Shaping a nanobody against a Chryseomicrobium glyoxalase family protein

A phenylalanine sits on a strand of our target, with methionines and a valine nearby and acidic side chains farther out. The target is a glyoxalase/bleomycin resistance/extradiol dioxygenase family protein from Chryseomicrobium, possibly a single domain of it, and the binder is a 115-residue nanobody. Every structure and outcome here is a computational prediction, and none comes from an assay.

Target sequence: MISKLGEVMVYVRDQDEAIRFWRDDMEFVILQDYRDGEMRWVQIAPTADAETTVILHDRAFVEKNSPDINFGTPSLLFFTPDLDALYEKLQAKGVTLGEKVQMGESKFFNFADREDNYFAIMETE

Starting nanobody: EVQLVESGGGLVQAGESLRLSCAASGSTSGFFSVGWYRQPPGKQREGVAAIIIGDRTLYAESVKGRFAISKANAKNTVYLQMNSLRPEDTAVYYCKVDYRPDSYWGQGTQVTVSS

The two are predicted to dock like this:
Amino acid sequence: MISKLGEVMVYVRDQDEAIRFWRDDMEFVILQDYRDGEMRWVQIAPTADAETTVILHDRAFVEKNSPDINFGTPSLLFFTPDLDALYEKLQAKGVTLGEKVQMGESKFFNFADREDNYFAIMETE
Amino acid sequence: EVQLVESGGGLVQAGESLRLSCAASGSTSGFFSVGWYRQPPGKQREGVAAIIIGDRTLYAESVKGRFAISKANAKNTVYLQMNSLRPEDTAVYYCKVDYRPDSYWGQGTQVTVSS
């Protein structure tokens, strides 16, 4: 019996820059920053009690040890209760943003991390 | 740079259907989102339908159940099927695509629905 989607892997070229982006720009929390030798495993989430978390993996390390896995950025859609306020905040921080889109009551935009990986965010209905 | 050309607009009677097409100069499979917008006479441009990340479709409430957005990547074309047209659907319809942070707009095609 599957109970939840626990972790989604995002493979990055620079974990420290990725942490700065997700923690400082996106205001995610760092739940764990685990190291074992060259392996570093960084768990992030929008809140400390989030059901699903994102794992920032070092791409070079994982590619060396497991070259056949899919390193592509997953298509992630995040939600916010106030999309206009979030857009203004991210714009002020210099985050790369697409135009806001409004389709009736649905609002969304895309954004990029510091490695040009794109994600989307939508206003909670 | 992406160029977009809309076609399929025209004059129709209320209750009839039209299909709009938007031909893109590049592959539609690489776009973050594709959408249709409309500008009714004397009003601001408003969103009508979009395909976004994960091929999720979104619709303005006023067109839900009547309009359908689709894309054909092999033809680099985005479609808007408009059924059960009403006079209030009269507008210039624009195709828009988002690619990375950049957005590209078509020139627009007129749709006029007479009562």
């Amino acid at each position: 019996m599957i109970s939840k989607l626990g972790e989604v892997m995002v493979y990055v070229r620079d974990q420290d820059e990725a942490i700065r982006f997700w923690r400082d720009d996106m205001e995610f929390v760092i739940l764990q920053d685990y190291r074992d030798g060259e392996m570093r495993w960084v768990q992030i989430a929008p809140t400390a009690d989030a059901e699903t978390t994102v794992i920032l993996h070092d791409r070079a390390f994982v590619e060396k040890n497991s070259p056949d896995i899919n390193f592509g950025t997953p298509s992630l859609l995040f939600f916010t209760p106030d999309l206009d306020a979030l857009y203004e905040k991210l714009q002020a921080k210099g985050v790369t943003l697409g135009e806001k889109v409004q389709m009736g009551e649905s609002k969304f935009f895309n954004f990029a991390d510091r490695e040009d990986n794109y994600f989307a965010i939508m206003e909670t209905e | 740079e992406v160029q977009l050309v809309e076609s399929g607009g025209g004059l129709v009677q209320a209750g009839e259907s039209l299909r709009l097409s938007c031909a893109a100069s590049g592959s539609t499979s690489g776009f973050f989102s594709v959408g249709w917008y409309r500008q009714p006479p004397g009003k601001q441009r408003e969103g009508v339908a979009a395909i976004i990340i994960g091929d999720r479709t979104l619709y303005a409430e006023s067109v839900k159940g009547r309009f359908a957005i689709s894309k054909a990547n092999a033809k680099n074309t985005v479609y808007l099927q408009m059924n059960s047209l009403r006079p209030e659907d009269t507008a210039v319809y624009y195709c828009k695509v988002d690619y990375r942070p950049d957005s590209y707009w078509g020139q627009g095609t007129q749709v006029t629905v007479s009562s």

Numbering runs sequentially along each chain, without an antibody scheme. That phenylalanine is target F108. Mutations always refer to the nanobody, and each variant is built on and compared with the current lead, initially the starting sequence.

Problem: Binder S103, in CDR3, rests against target E99. What does S103M do?

Solution: It underperforms in silico. The variant cannot be placed reliably on the target, so its contacts are unknown. A long, greasy side chain may be a poor neighbor for a carboxylate.

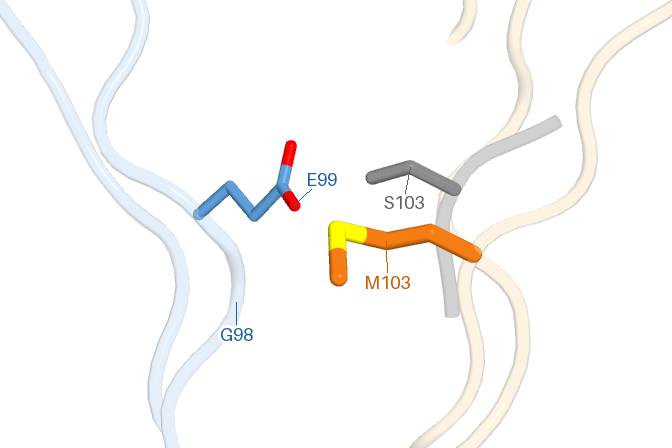
S103M near target G98 and E99, with the old side chain gray, the new one orange and target residues blue. Throughout, dashed lines are the polar contacts of just the one model drawn; the text follows the consensus of the predictions, so the two can differ.

Problem: In CDR2, binder I53 touches target S75 and A120. In CDR3, binder R100 hydrogen bonds through its backbone to target N110, bonds to the backbone of target D116 and lies against target Y118. How does I53K+R100Q fare?

Solution: The calculation strongly disfavors it, and no dependable binding geometry emerges. One mutation adds a charge at a nonpolar contact and the other removes arginine's charge and reach; either could be responsible.

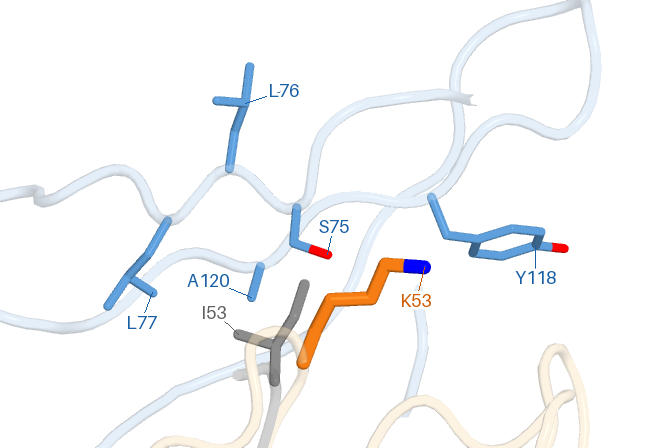
I53K with target S75, L76, L77, Y118 and A120.

Problem: Binder I52 leans on target F108, and binder I53 on target S75 and A120. What about I52K+I53A?

Solution: This pair is expected to reduce affinity sharply. The pose is uncertain, but a charge beside the aromatic ring and a smaller neighbor could both erode hydrophobic contact.

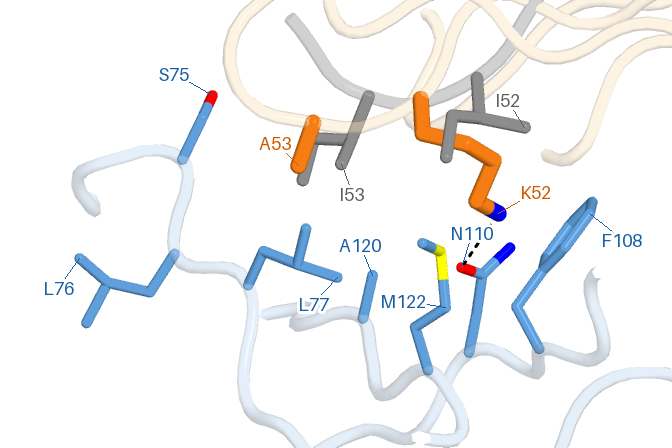
I52K+I53A with target residues including S75, F108 and A120.

Problem: Binder R56, in CDR2, lies along target M122. What happens with R56L?

Solution: The variant is disfavored by the calculation. Leucine ordinarily suits a methionine partner, and without a trustworthy pose the loss goes unexplained.

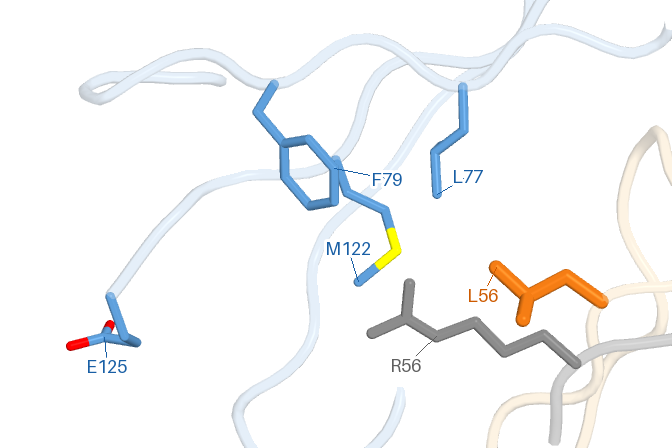
R56L with target L77, F79, M122 and E125.

Problem: Binder R100 engages target N110, D116 and Y118. How does R100Y compare?

Solution: Tyrosine underperforms in silico, and its placement is unresolved. A neutral ring presumably cannot reproduce arginine's flexible, positively charged reach toward target D116.

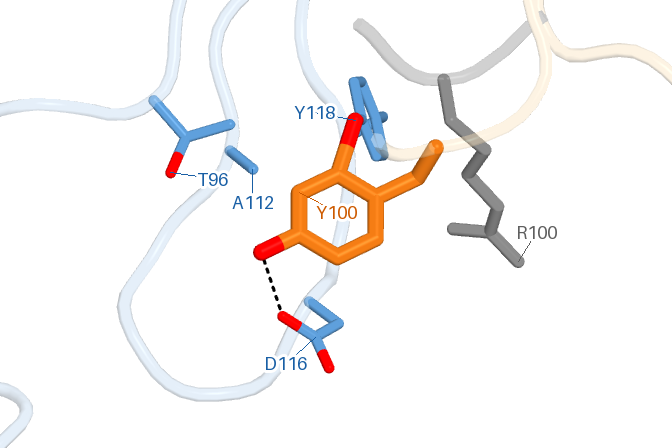
R100Y with target T96, A112, D116 and Y118.

Problem: Binder D98, in CDR3, only grazes target V101. What does D98Q do?

Solution: It is expected to enhance affinity and joins the current lead. The glutamine hydrogen bonds to target N110, although binder I53 loses contact with target A120. Extra length probably brings the amide within reach, and removing a negative charge near target E99 may also help.

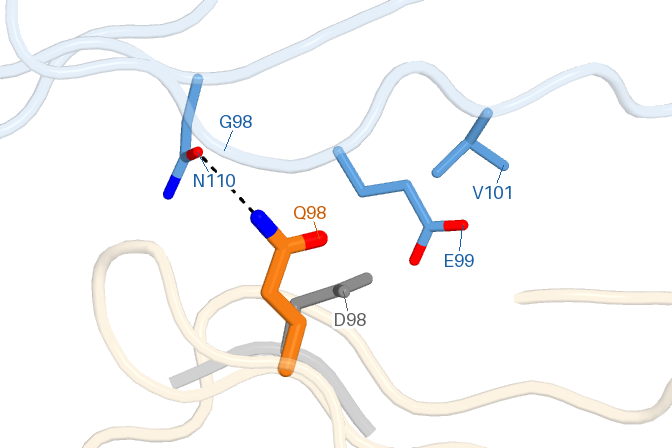
D98Q with target G98, E99, V101 and N110.

Problem: Binder L58, in CDR2, nestles among target M103, S106, F108 and M122. How does L58F fare?

Solution: The calculation favors it, so it is carried forward. The partners stay the same, which suggests a better fit: a broad ring can cover more of a patch built from methionines and another aromatic.

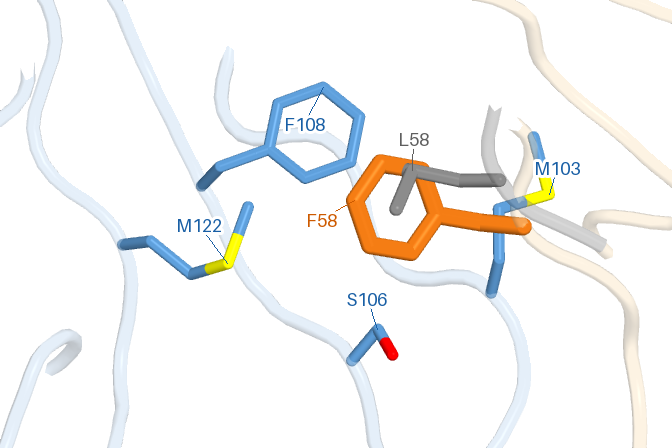
L58F with target M103, S106, F108 and M122.

Problem: Binder S33, in CDR1, just brushes target V101, while binder I52 contacts target F108. What comes of S33L+I52M?

Solution: The pair outperforms the current lead in silico, and both mutations stay. Binder L33 sits against target V101 and F108, and binder M52 keeps the F108 contact. Added hydrophobic coverage is a plausible reason, though neither mutation is tested alone.

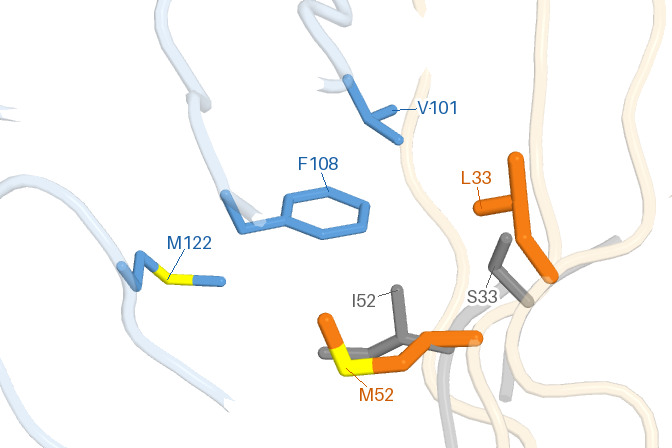
S33L+I52M with target V101, F108 and M122.

Problem: Binder P101, in CDR3, touches target T96 and Y118. What is the effect of P101A?

Solution: Predicted affinity is essentially unchanged, and the current lead keeps proline. Alanine holds on to target Y118 but lets go of T96, suggesting that this contact contributes little.

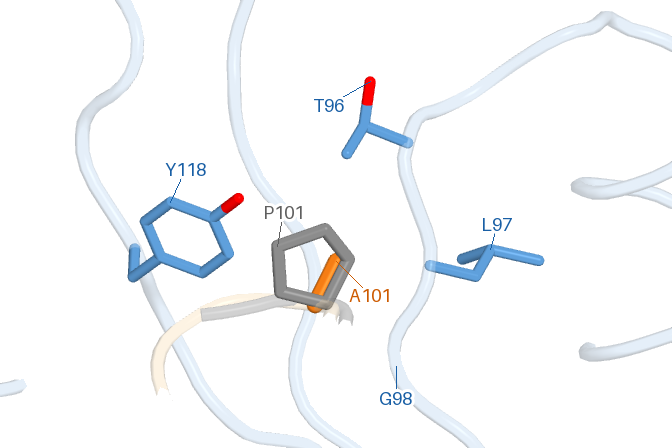
P101A with target T96, L97, G98 and Y118.

Problem: Binder L33 meets target V101 and F108. What does L33F do?

Solution: It is expected to reduce affinity. The ring keeps those partners and also reaches target M103, so the contacts alone do not explain the result. It may be too bulky to settle comfortably.

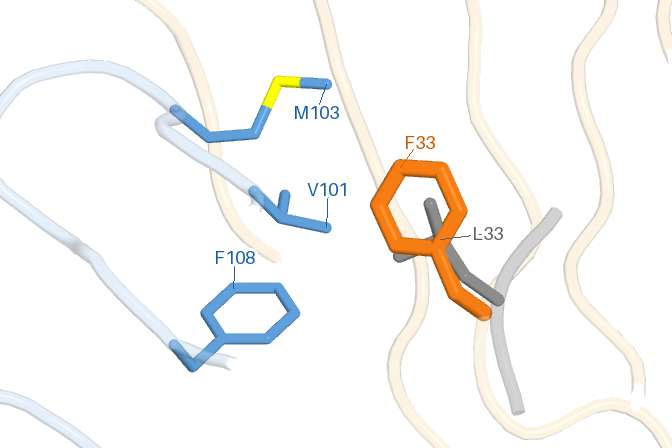
L33F with target V101, M103 and F108.

Problem: Binder P101 sits by target T96 and Y118. How about P101I?

Solution: The calculation disfavors isoleucine. It lies against target T96, L97 and G98 and leaves Y118, while binder R100 loses its hydrogen bond to the backbone of target D116. Since alanine is tolerated, added bulk displacing CDR3 seems likelier than a need for proline itself.

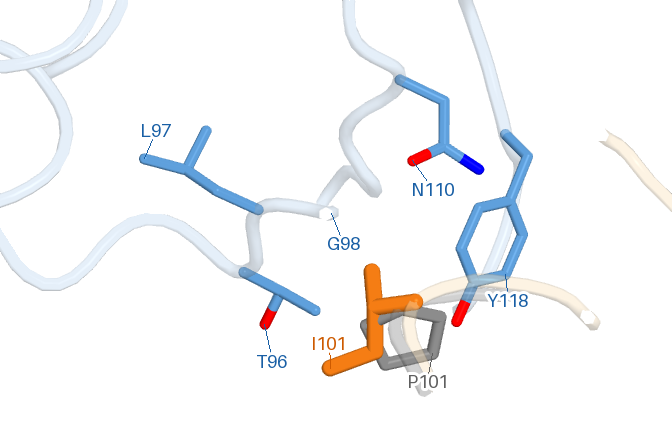
P101I with target T96, L97, G98, N110 and Y118.

Problem: Binder T28, in CDR1, has no lasting contact with the target, and binder P101 touches target T96 and Y118. What does T28I+P101A do?

Solution: It comes out about level in silico, and neither mutation is kept. Binder I28 finds no stable partner, and binder A101 again retains only target Y118. With P101A neutral alone, T28I appears neutral too.

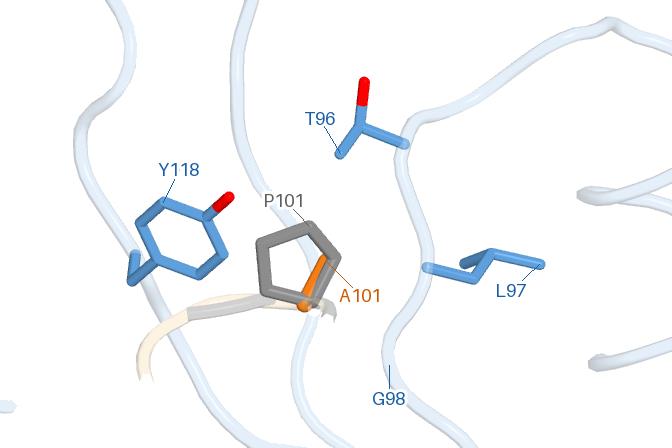
P101A with target T96, L97, G98 and Y118.

Problem: Binder Q98 hydrogen bonds to target N110, and binder P101 meets target T96 and Y118. How does Q98Y+P101L fare?

Solution: It underperforms badly in silico. The tyrosine bonds to the backbone of target E99 and to N110, and touches those residues along with V101 and F108. The leucine reaches target G98, N110, F111 and Y118, and binder M52 gains target M122. However, binder F32 loses target F109, binder L33 loses target V101, and binder R56 loses target M122. The larger side chains seem to gain local contacts by unsettling the rest of the interface, and the blame cannot be divided.

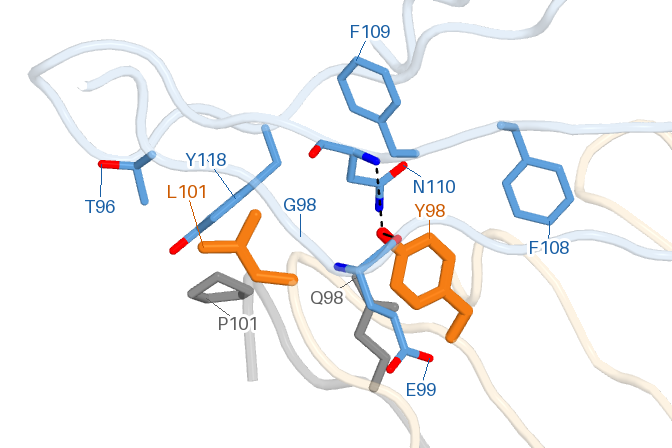
Q98Y+P101L with target residues including E99, F108, N110 and Y118.

Problem: Binder Y59, in CDR2, skims target M103 and G104. In the current lead, binder S103 hydrogen bonds to target E99. What follows from Y59F+S103N?

Solution: The combination is disfavored by the calculation. Binder F59 remains peripheral, and binder N103 keeps the hydrogen bond while pressing against target E99. These contacts offer no clear explanation, and either mutation could carry the cost.

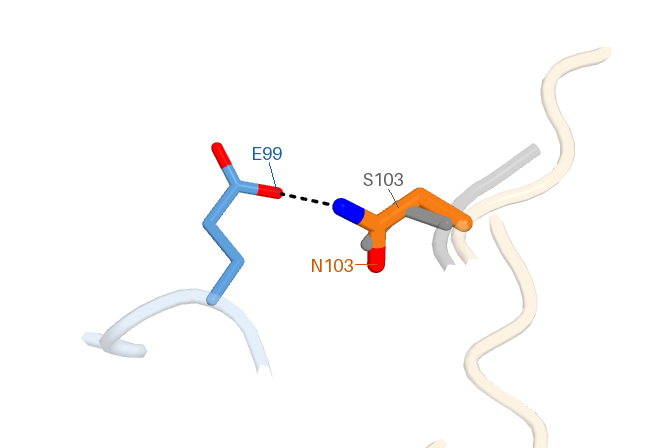
S103N with target E99.

Problem: Binder F58 covers target M103, S106, F108 and M122. What happens with F58I?

Solution: Affinity is expected to fall. Isoleucine loses target M122 while keeping the other partners. Leucine and isoleucine both trail phenylalanine here, pointing to a patch best filled by a wide, flat side chain.

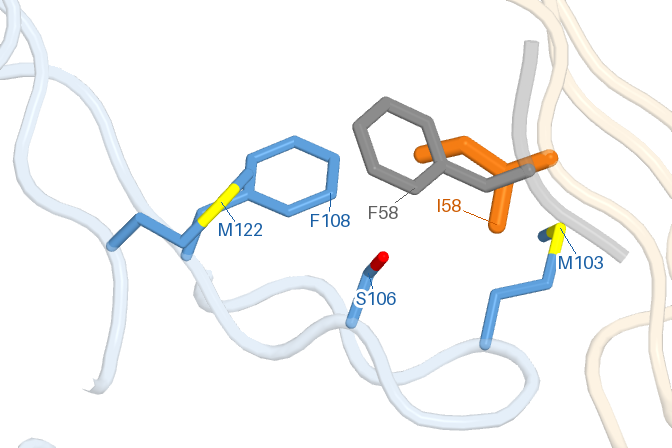
F58I with target M103, S106, F108 and M122.

Problem: Binder L33 rests on target V101 and F108. How does L33W compare?

Solution: Tryptophan underperforms in silico despite touching the same residues. Together with L33F, this suggests that the space suits a medium aliphatic side chain better than a rigid ring.

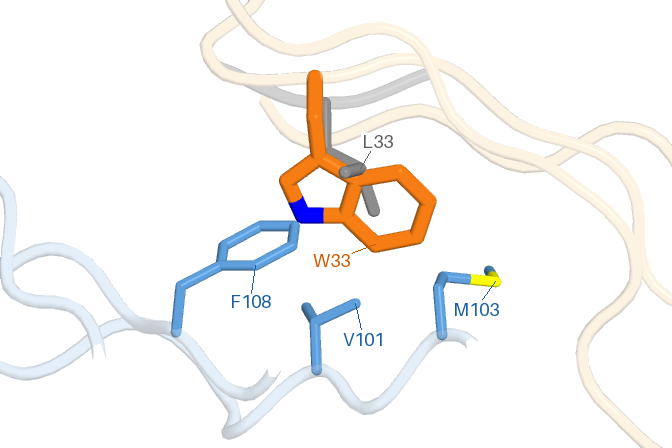
L33W with target V101, M103 and F108.

Problem: The hydroxyl of binder S103 bonds to target E99. What does S103D do?

Solution: It is expected to reduce affinity greatly. The aspartate touches target E99 without a hydrogen bond, and the salt bridge from binder K96 to that glutamate disappears. Binder Q98 and R100 lose their bonds to target N110, with Q98 turning to the backbone of target E99 and binder P101 picking up target L97. Repulsion between the carboxylates probably shifts CDR3.

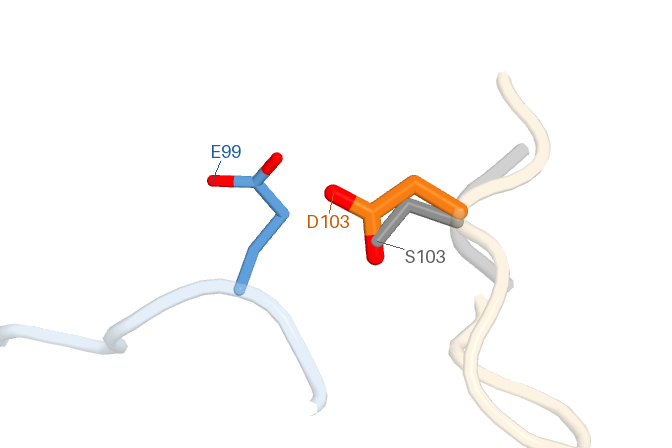
S103D with target E99.

Problem: In the current lead, binder R100 forms a salt bridge with target D116, alongside its hydrogen bonds to target N110 and D116 and its contact with target Y118. What about R100F?

Solution: The calculation heavily disfavors it. The ring spreads over target T96, L97, G98, N110, F111, A112 and Y118, but the polar links are gone. Binder F32 also leaves target F108, F109 and A120 for Y118. As with tyrosine, aromatic surface appears unable to replace arginine, which may help hold the whole nanobody in register.

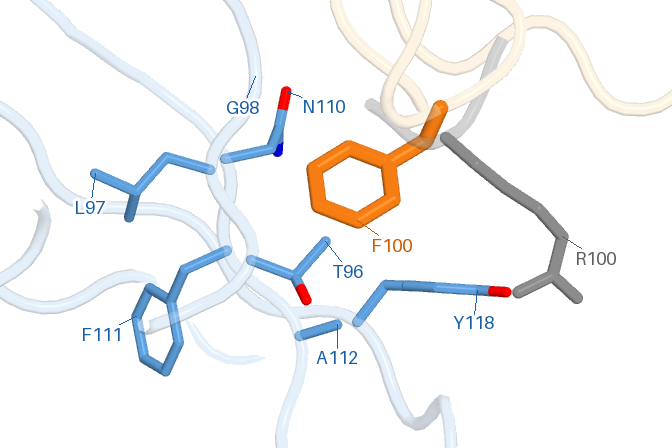
R100F with target residues including T96, N110, F111 and Y118.

Problem: Binder F32, in CDR1, lies across target F108, F109, N110 and A120. How does F32R fare?

Solution: It underperforms by a wide margin in silico. Arginine abandons that patch and touches only target Y118. Binder Q98 and R100 lose their bonds to target N110, and R100 its bond to the backbone of target D116; binder Q98 and P101 instead pick up the target's E99 backbone and L97, respectively. The largely nonpolar patch probably rejects a charge, and CDR3 slips as a result.

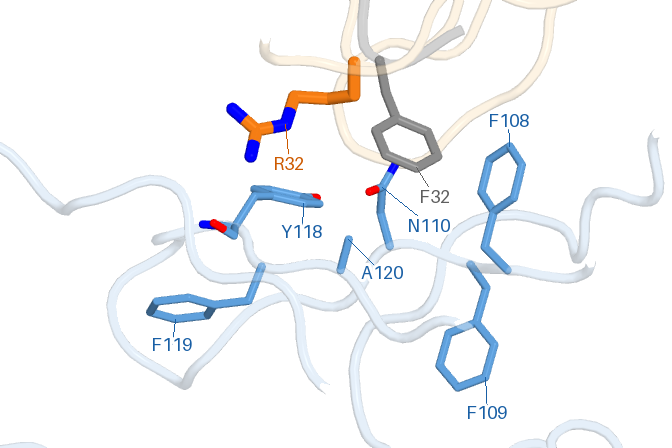
F32R with target F108, F109, N110, Y118, F119 and A120.

The best design overall carries S33L+I52M+L58F+D98Q. It far outperforms the starting nanobody in silico, and its interface is predicted with confidence.

Final nanobody: EVQLVESGGGLVQAGESLRLSCAASGSTSGFFLVGWYRQPPGKQREGVAAIMIGDRTFYAESVKGRFAISKANAKNTVYLQMNSLRPEDTAVYYCKVQYRPDSYWGQGTQVTVSS

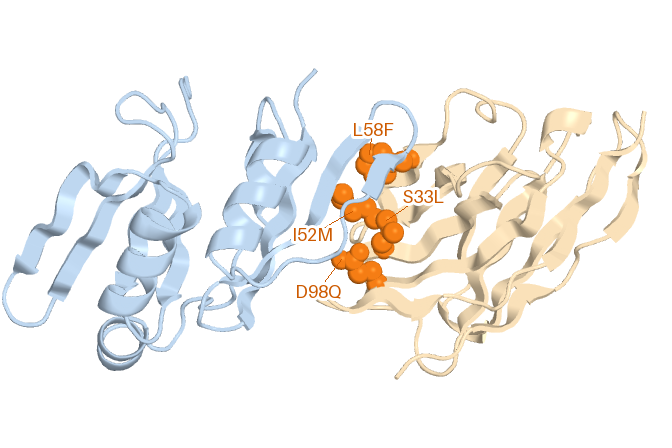
The final complex, with the target pale blue, the nanobody pale orange and the side chains that differ from the start shown as orange spheres.

So what does this target want? The predictions favor hydrophobic cover around target F108, sized to each position. That means phenylalanine at binder 32, reaching toward target A120, and phenylalanine at binder 58, between target M103 and M122. Leucine at binder 33 and methionine at binder 52 are favored as a pair. Framework residue Y37 and CDR2 residue A50 of the binder also meet target M103, though neither is varied, and arginine is preferred to leucine at binder 56.

Beside that core, the predictions favor a polar CDR3: glutamine at binder 98 for target N110, arginine at binder 100 for target D116 and Y118, and serine at binder 103 alongside binder K96 for target E99. Binder 101 does best kept small, as proline or alanine.

The calculations argue against putting a charge into the hydrophobic core, an acid next to target E99, rings at binder 33 or 100, or bulk at binder 101. Above all, they discourage chasing extra contacts at one position when those come at the expense of the contacts that already hold the nanobody in place.